The target was the bacterial chaperone NapD: MENSTITNLCSCIVHTRPENGPEVEKRLNSIPGVEVHGGVDEGKLIVTVEDSEEGSAGDTMMNFNSLEGVVSATLIYHYGGDDLNEEVIREFN

The starting binder was a 115-residue nanobody (VHH): QLQLVESGGGLVQAGGSMRLSCAASRNTFILQWGWHRQAPGKQRELVAKILVVRPTYADSVKGRFTISRDNTKNTVYLQMNSLKVEDTAVYYCAAIDVDDMTPYWGQGTQVTVSS

Backbone model:
């Protein structure tokens, strides 16, 4: 029943000082399950986090505030399967 | 100011396919892309949106339409399959960029589905 395996996917904005964006991007991209999608020059790094062999998406994201150069991390959404979803930003509707 | 340019609309027979594109005018990260449509005499409605990597679809198009994005081109796409006459509308792209968090809209492209 492989289709019942739940993989958590989180997305957040990682805030940095703009000058620190590139180094924080490199640091984040080195973490298993983490990918930076943009916002680096603005200091508003858009990040996705998935479960990995090193840990769950949630545990990984909880450590972002302790990374060097990170001011804060703000949740955009969390997808935990059909029942466990959260979306914070809904600007169009 | 961010400007959005739609392309790809036109006339297509029912059951056919069409791909819409929308490109942003400057190099910024678009947090959320959306496609909306407005048929004559009706309110504009959300068709599909993609927040970072996560798509969401209106029930009326689920399974037939696919939204996707190419961040290297600052472009969003709407692949429309199994088109129906009721899909006839002006289609608008929308974008929220990471810097100012306000929506920007394109001028729209006409899609006409003939029976």
């Amino acid at each position: 029943m492989e289709n019942s395996t739940i993989t958590n996917l989180c997305s957040c904005i990682v805030h940095t000082r703009p000058e620190n964006g590139p180094e924080v991007e490199k640091r984040l991209n080195s973490i298993p399950g983490v990918e930076v999608h943009g916002g680096v020059d603005e200091g508003k790094l858009i990040v996705t986090v998935e479960d990995s062999e090193e840990g769950s998406a949630g545990d990984t994201m909880m450590n972002f505030n302790s990374l060097e150069g990170v001011v804060s991390a703000t949740l955009i959404y969390h997808y935990g399967g059909d029942d466990l979803n959260e979306e914070v930003i809904r600007e169009f509707n | 100011q961010l400007q959005l340019v739609e392309s790809g609309g036109g006339l297509v027979q029912a059951g056919g396919s069409m791909r819409l594109s929308c490109a942003a005018s400057r190099n910024t990260f678009i947090l959320q892309w959306g496609w909306h449509r407005q048929a004559p005499g009706k309110q504009r409605e959300l068709v599909a949106k993609i927040l970072v990597v996560r798509p969401t679809y209106a029930d009326s198009v689920k399974g037939r339409f696919t939204i996707s994005r190419d961040n290297t081109k600052n472009t969003v796409y709407l692949q429309m399959n199994s088109l129906k006459v009721e899909d006839t509308a002006v289609y608008y792209c929308a974008a929220i960029d990471v810097d100012d968090m306000t929506p920007y809209w394109g001028q729209g492209t006409q899609v006409t589905v003939s029976s």

The site combined a face of NapD's strands with its C-terminal tail. On the strands, binder Phe29 and Leu31 (CDR1) and Val98 (CDR3) gathered around target Ile46, while CDR2 residues 51 to 54 covered a patch including target His37, Thr48, Ile76 and Tyr77. In the tail, target Phe92 lay among binder Gln32, His36, Ala94 and Ile96.

Residues are numbered sequentially along each chain, not by an antibody scheme. Every structure and binding outcome described here was computed, not measured. Each mutant was built on and compared with the current lead, initially the starting nanobody.

## Mutant 1: L31F

L31F, in CDR1, was expected to give a much weaker binder. Leu31 had rested against target Ile46, and with phenylalanine there the nanobody could not be placed reliably. The rigid ring may have been too bulky for a space that suited leucine.

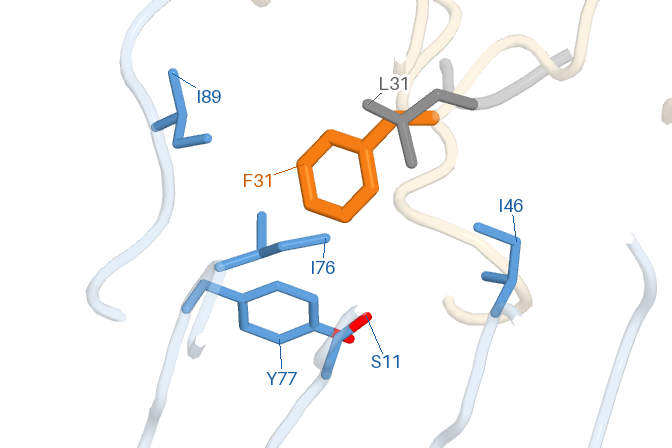
L31F near target Ile46 and Ile76, with the old side chain in gray, the new one in orange and target residues in blue. Dashes in these pictures mark polar contacts in a single prediction; some don't hold up in repeat predictions, and the text doesn't count them.

## Mutant 2: F29Y/V53D/R54N/I96V

F29Y/V53D/R54N/I96V was far inferior by the score and yielded no dependable complex. V53D put a charge where valine had touched target Thr48, and R54N removed the arginine that had paired with target Glu87. Either could have been costly, but their effects could not be separated from those of the CDR1 and CDR3 edits.

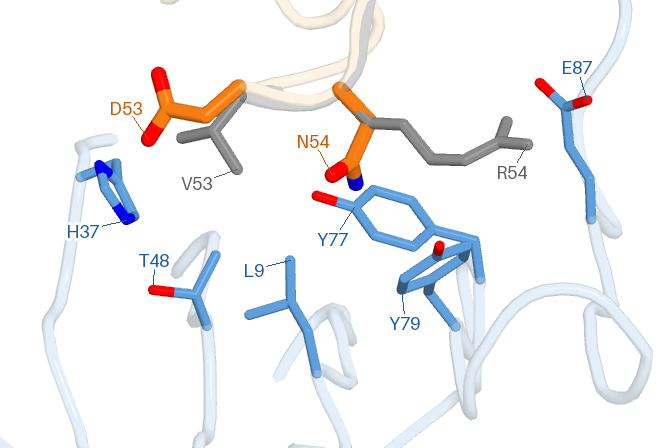
R54N and V53D, overlaid on the earlier pose, near target Thr48, Tyr77 and Glu87.

## Mutant 3: R54L

R54L, in CDR2, was expected to make a stronger binder and became the current lead. Leucine gave up the salt bridge to target Glu87, kept the contact with Tyr77 and reached Tyr79 and Leu84. Binder Leu51 also picked up target Ile89. Covering this nonpolar patch was probably worth more than the ion pair.

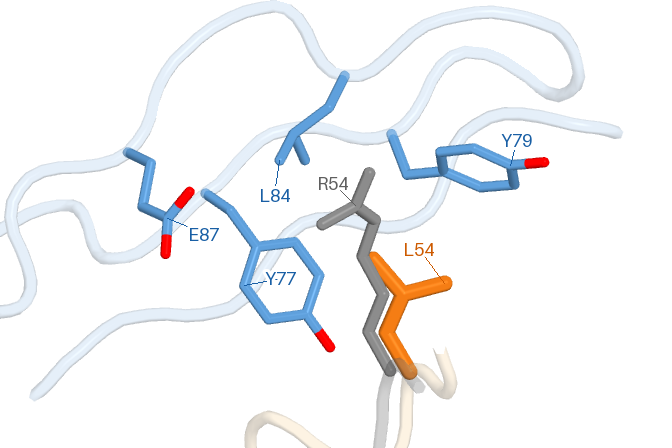
R54L beside target Tyr77, Tyr79, Leu84 and Glu87.

## Mutant 4: K49H

K49H, in CDR2, left the score about level and was not kept. In the current lead, Lys49 formed a salt bridge with target Glu91, whereas the shorter histidine only grazed target Phe92. That bridge apparently added little, as is common when water competes for the charges.

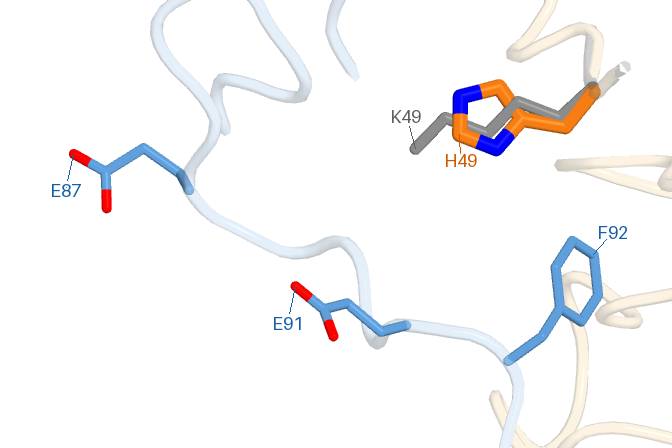
K49H with target Glu87, Glu91 and Phe92.

## Mutant 5: L31R/A94I/A95I/I96W

A much weaker binder was expected from L31R/A94I/A95I/I96W. Arginine brought a charge where Leu31 had met target Ile46 and Ile89, while the CDR3 edits all added bulk near target Phe92. No convincing binding mode emerged, so charge burial and crowding both remained possible causes.

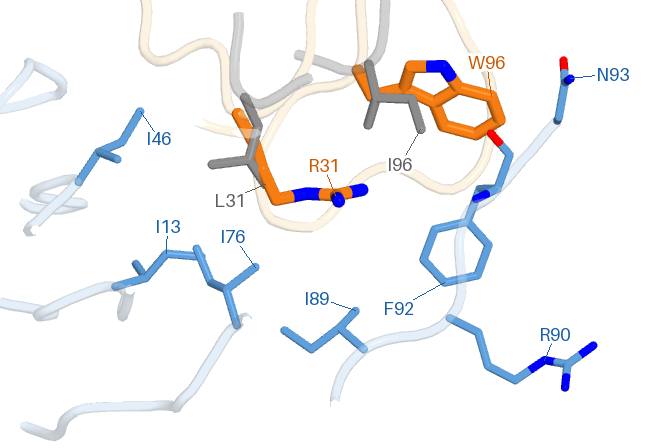
L31R and I96W among target Ile46, Ile89, Arg90 and Phe92.

## Mutant 6: L54I

L54I was inferior by the score. Isoleucine still lay against target Tyr77 and Tyr79 but exchanged Leu84 for Leu9. Leucine and isoleucine are equal in size and differ in where they branch, so shape seemed to matter here as well as hydrophobicity.

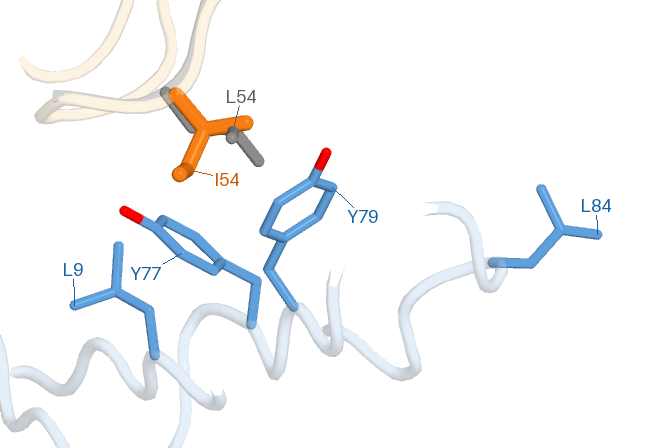
L54I with target Leu9, Tyr77, Tyr79 and Leu84.

## Mutant 7: F29L/L31I/V53L/L54I

By the score, F29L/L31I/V53L/L54I was far inferior. The original side chains had spanned the target's strands from His37 to Tyr79. All the replacements were hydrophobic too, yet the nanobody's placement became uncertain. L54I had been unfavorable alone, but the share of the other edits was unknown.

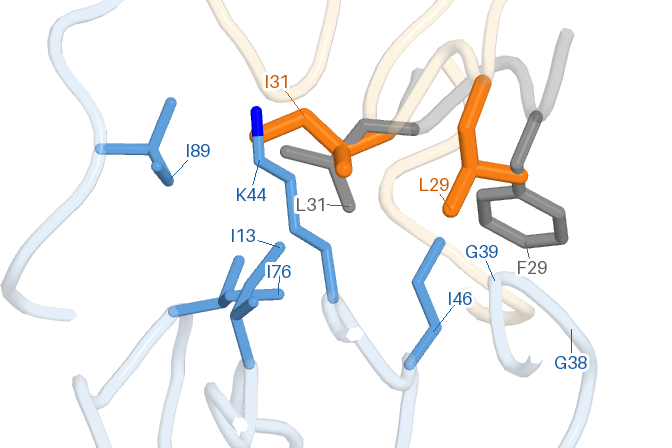
F29L and L31I near target Gly38, Ile46 and Ile89.

## Mutant 8: K49R/L51P/A94G/P103S

K49R/L51P/A94G/P103S was expected to be a much weaker binder, and its complex could not be modelled with confidence. Binder Leu51 had made a backbone hydrogen bond to target Tyr77 and side-chain contacts around Ile76. Proline lacks an amide hydrogen and constrains the backbone, making L51P a plausible but unproven cause.

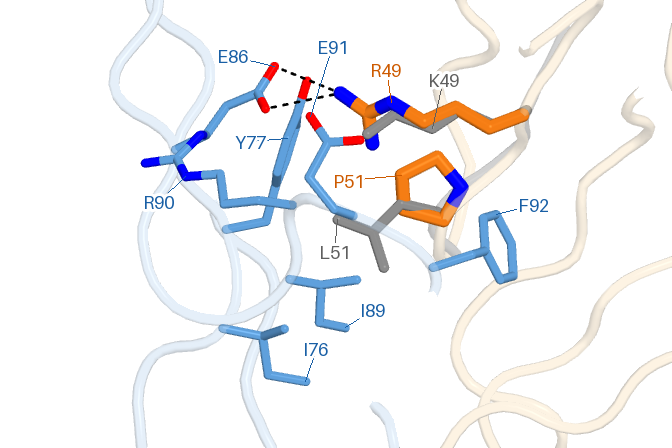
L51P and K49R with target Ile76, Tyr77 and Glu91.

## Mutant 9: L31V/L51I/V52T/V98Y

L31V/L51I/V52T/V98Y came out far inferior by the score. Binder Leu31, Val52 and Val98 had all touched target Ile46, and they became smaller, more polar and larger, respectively. This may have disrupted their shared packing, although no trustworthy model was available to show it.

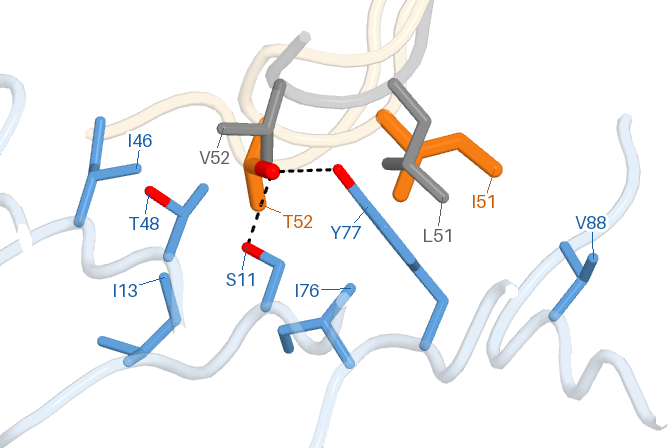
V52T and L51I near target Ile46, Ile76 and Tyr77.

## Mutant 10: L54Y

With L54Y, the nanobody was expected to be a far weaker binder. Leu54 had fitted against target Tyr77, Tyr79 and Leu84, whereas the tyrosine mutant found no well-defined position. Aromatic neighbors do not guarantee room for another ring, and tyrosine was perhaps too long or rigid.

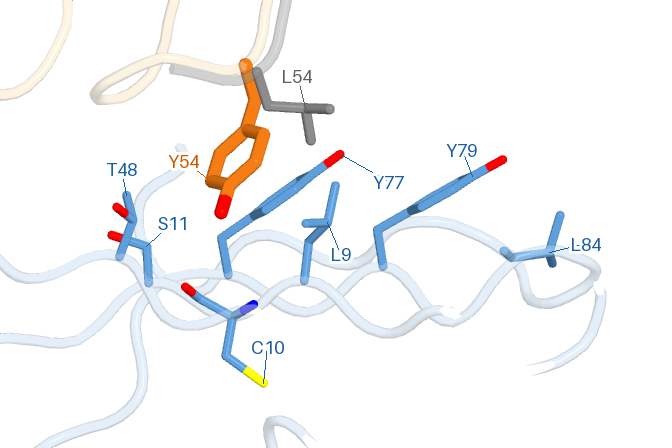
L54Y beside target Tyr77, Tyr79 and Leu84.

## Mutant 11: F29L/A94P/I96L/V98I

F29L/A94P/I96L/V98I proved inferior by the score. Binder Phe29 had covered target His37, Gly38 and Ile46, but leucine moved to Gly39 and Glu42. Binder residue 98 also left Ile46, for Ile13. Elsewhere in CDR3, Asp99 gained a salt bridge to target Lys44 and Met101 a backbone hydrogen bond to target Arg90. The lost cover over Ile46 may have outweighed these polar gains.

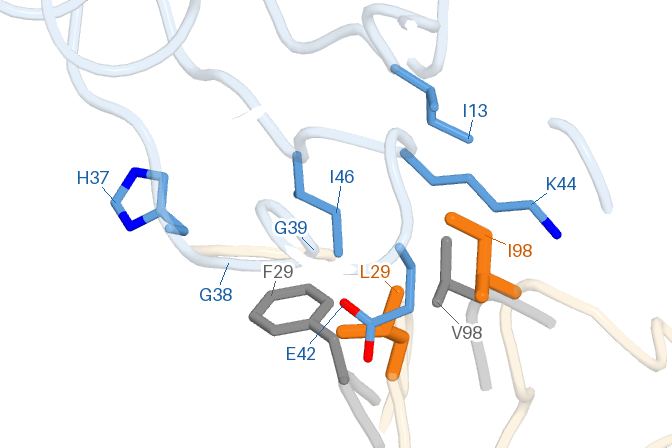
F29L and V98I with target Ile13, His37, Glu42 and Ile46.

## Mutant 12: F29Y/V53I/A94W/T102E

F29Y/V53I/A94W/T102E was superior by the score and became the current lead, with Leu54 retained. Binder Tyr29 kept phenylalanine's contacts, Ile53 reached target Leu9 as well as Thr48, and Trp94 offered target Phe92 a broad aromatic surface. Binder Glu102 had no consistent partner.

The nanobody also shifted on the target. Its Gln32 gained a hydrogen bond to the backbone of Phe92, while its His36, Leu51 and Val98 lost contact with target Phe92, Ile89 and Lys44, respectively. Fuller packing at positions 53 and 94 could explain the gain, but no edit was tested alone.

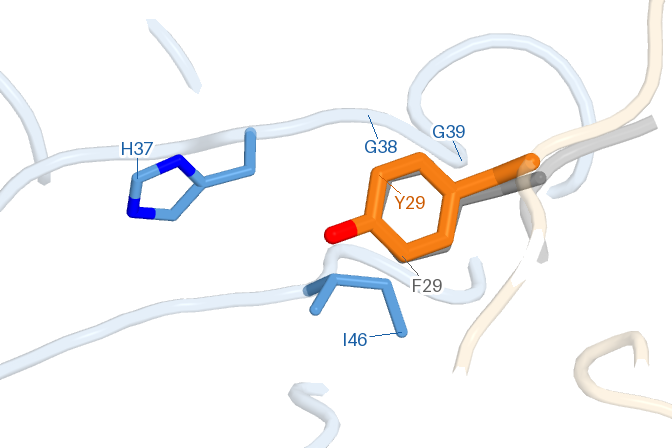
F29Y with target His37, Gly38, Gly39 and Ile46.

## Mutant 13: L31Y

L31Y was expected to yield a much weaker binder. Leu31 had touched both target Ile46 on the strands and Arg90 in the tail, but tyrosine kept only Arg90. Binder Val98 lost its backbone hydrogen bond to Arg90, though Gln32 gained one. As with L31F, a ring seemed unable to fit against Ile46.

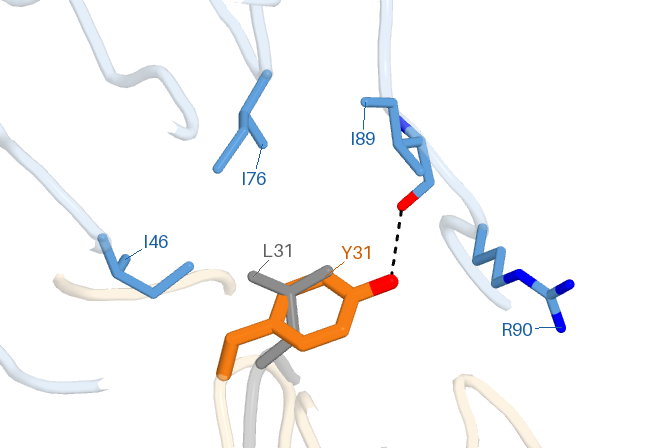
L31Y near target Ile46 and Arg90.

## Mutant 14: L51F

The CDR2 mutant L51F was far inferior by the score. Leu51 had nestled against target Ile76, Tyr77 and Glu91, and phenylalanine left the binding mode unresolved. The space between strand and tail was probably too tight for the larger side chain.

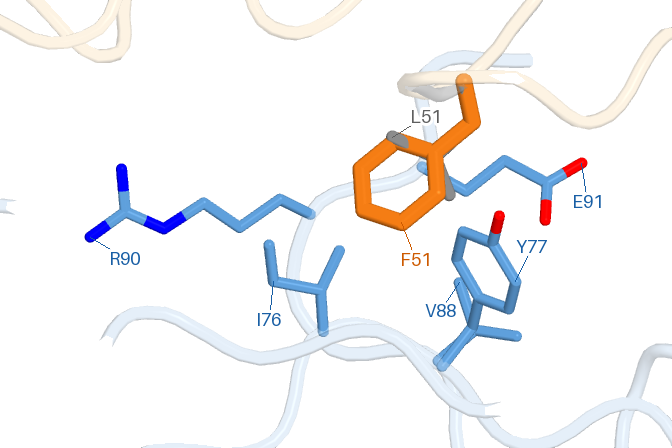
L51F, superimposed on the earlier pose, with target Ile76, Tyr77 and Glu91.

## Mutant 15: V98Q

A weaker binder was expected from V98Q, in CDR3. Valine had touched target Ile13 and made a backbone hydrogen bond to Arg90, whereas glutamine lay against target Lys44. Binder Gln32 also lost its hold on target Glu91 and Phe92. The longer, polar side chain appeared to rearrange the tail contacts, and new ones to Glu86 and Ile89 did not seem to compensate.

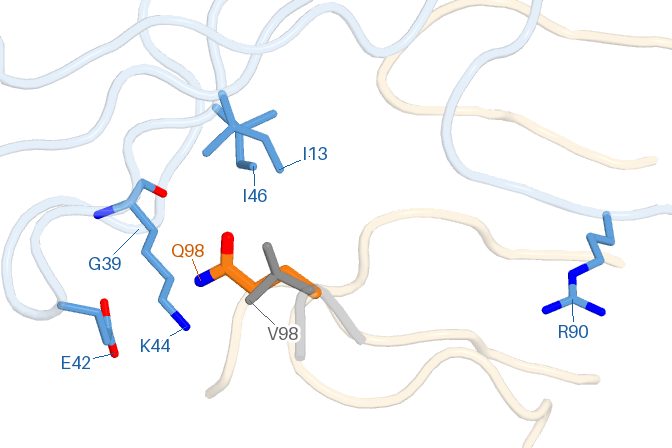
V98Q among target Ile13, Lys44 and Arg90.

## Mutant 16: L31V/V52S/T56L/W94L

L31V/V52S/T56L/W94L was greatly inferior by the score, with no reliable placement. The edits trimmed binder Leu31 and Val52 over target Ile46 and binder Trp94 beside target Phe92, while Thr56 had only brushed target Glu91. Loss of nonpolar surface was a reasonable inference for the set as a whole.

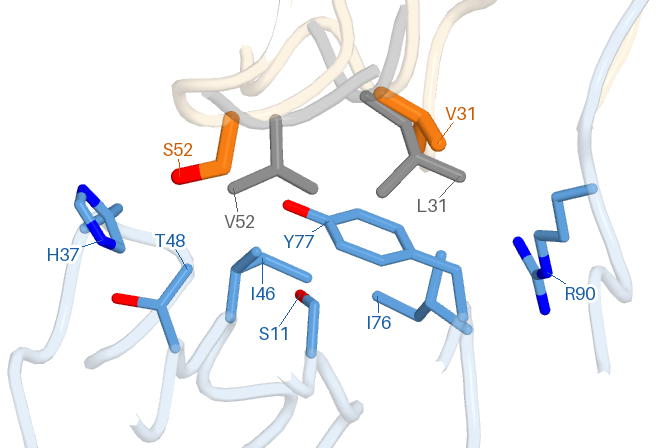
V52S and L31V, overlaid on the earlier pose, near target His37, Ile46 and Tyr77.

## Mutant 17: D99Y

D99Y, in CDR3, was expected to produce a far weaker binder. In the current lead, Asp99 formed a salt bridge with target Lys44, and with tyrosine the complex became uncertain. The lost charge, the added bulk or both could have been responsible.

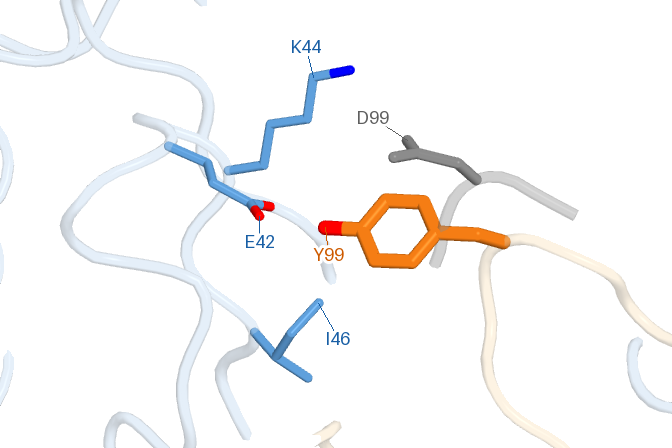
D99Y beside target Glu42, Lys44 and Ile46.

## Mutant 18: Y29M

By the score, Y29M was inferior. Methionine preserved the CDR1 contacts with target Gly38 and Ile46 but lost His37, and gains elsewhere, such as binder Leu31 reaching target Ile76, did not make up the difference. A flat ring probably covered the shallow surface over the glycine better than a flexible chain.

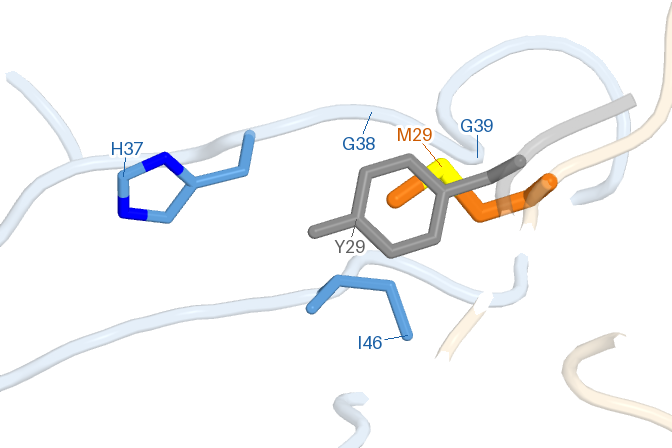
Y29M with target His37, Gly38 and Ile46.

## Mutant 19: Y29I

Y29I was expected to give a much weaker binder. Isoleucine kept target Ile46 but left His37 and Gly38 for Gly39, Glu42 and Lys44. Binder Gln32 also lost its packing against target Phe92, and Val98 its hydrogen bond to target Arg90. Leucine had drifted similarly in mutant 11, suggesting that branched side chains suited this flat patch poorly.

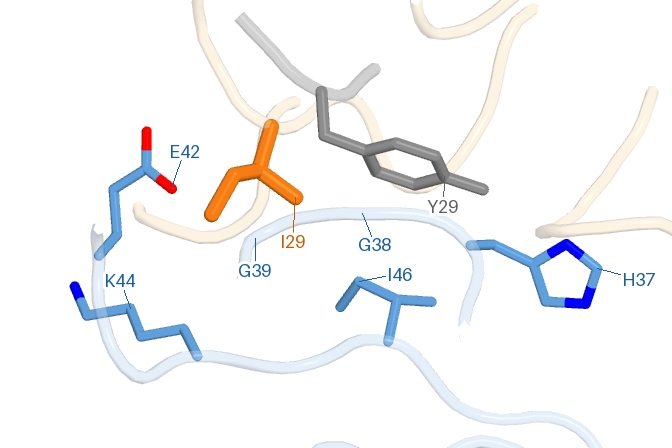
Y29I with target His37, Gly38, Glu42, Lys44 and Ile46.

## The final design and what NapD asked of it

The best design overall was mutant 12, carrying F29Y/V53I/R54L/A94W/T102E relative to the start: QLQLVESGGGLVQAGGSMRLSCAASRNTYILQWGWHRQAPGKQRELVAKILVILPTYADSVKGRFTISRDNTKNTVYLQMNSLKVEDTAVYYCWAIDVDDMEPYWGQGTQVTVSS

It was expected to be a much stronger binder than the starting nanobody, although its interface was predicted with only moderate confidence.

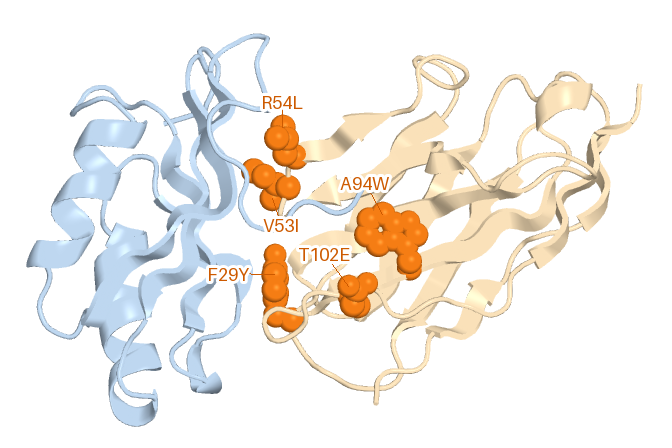
The final complex, with NapD in pale blue, the nanobody in pale orange and the side chains that differ from the start as orange spheres.

On the strands, the predictions favored closely fitted hydrophobic side chains. These were an aromatic ring at binder position 29 over target His37 and Gly38, leucine at 31 against Ile46, leucine at 51 against Ile76 and Tyr77, and leucine at 54 against Tyr77 and Tyr79. Binder Val52 and Ile53 completed this surface, though neither position was varied alone.

At the tail, the favored design surrounded target Phe92 with binder Trp94, Ile96, Pro103 and Trp105, and hydrogen-bonded its backbone through Gln32 and Lys49. The predictions also preferred a small nonpolar valine at 98, beside target Ile13, and aspartate at 99, opposite target Lys44. The salt bridges from positions 49 and 54 appeared dispensable.

The predictions disfavored aromatic rings at 31, 51, 54 and 99, nonaromatic side chains at 29, glutamine at 98 and even isoleucine at 54. Added bulk was accepted at 53 and 94 within one combined mutant, but at 31, 51 and 54 nothing tried was predicted to match leucine.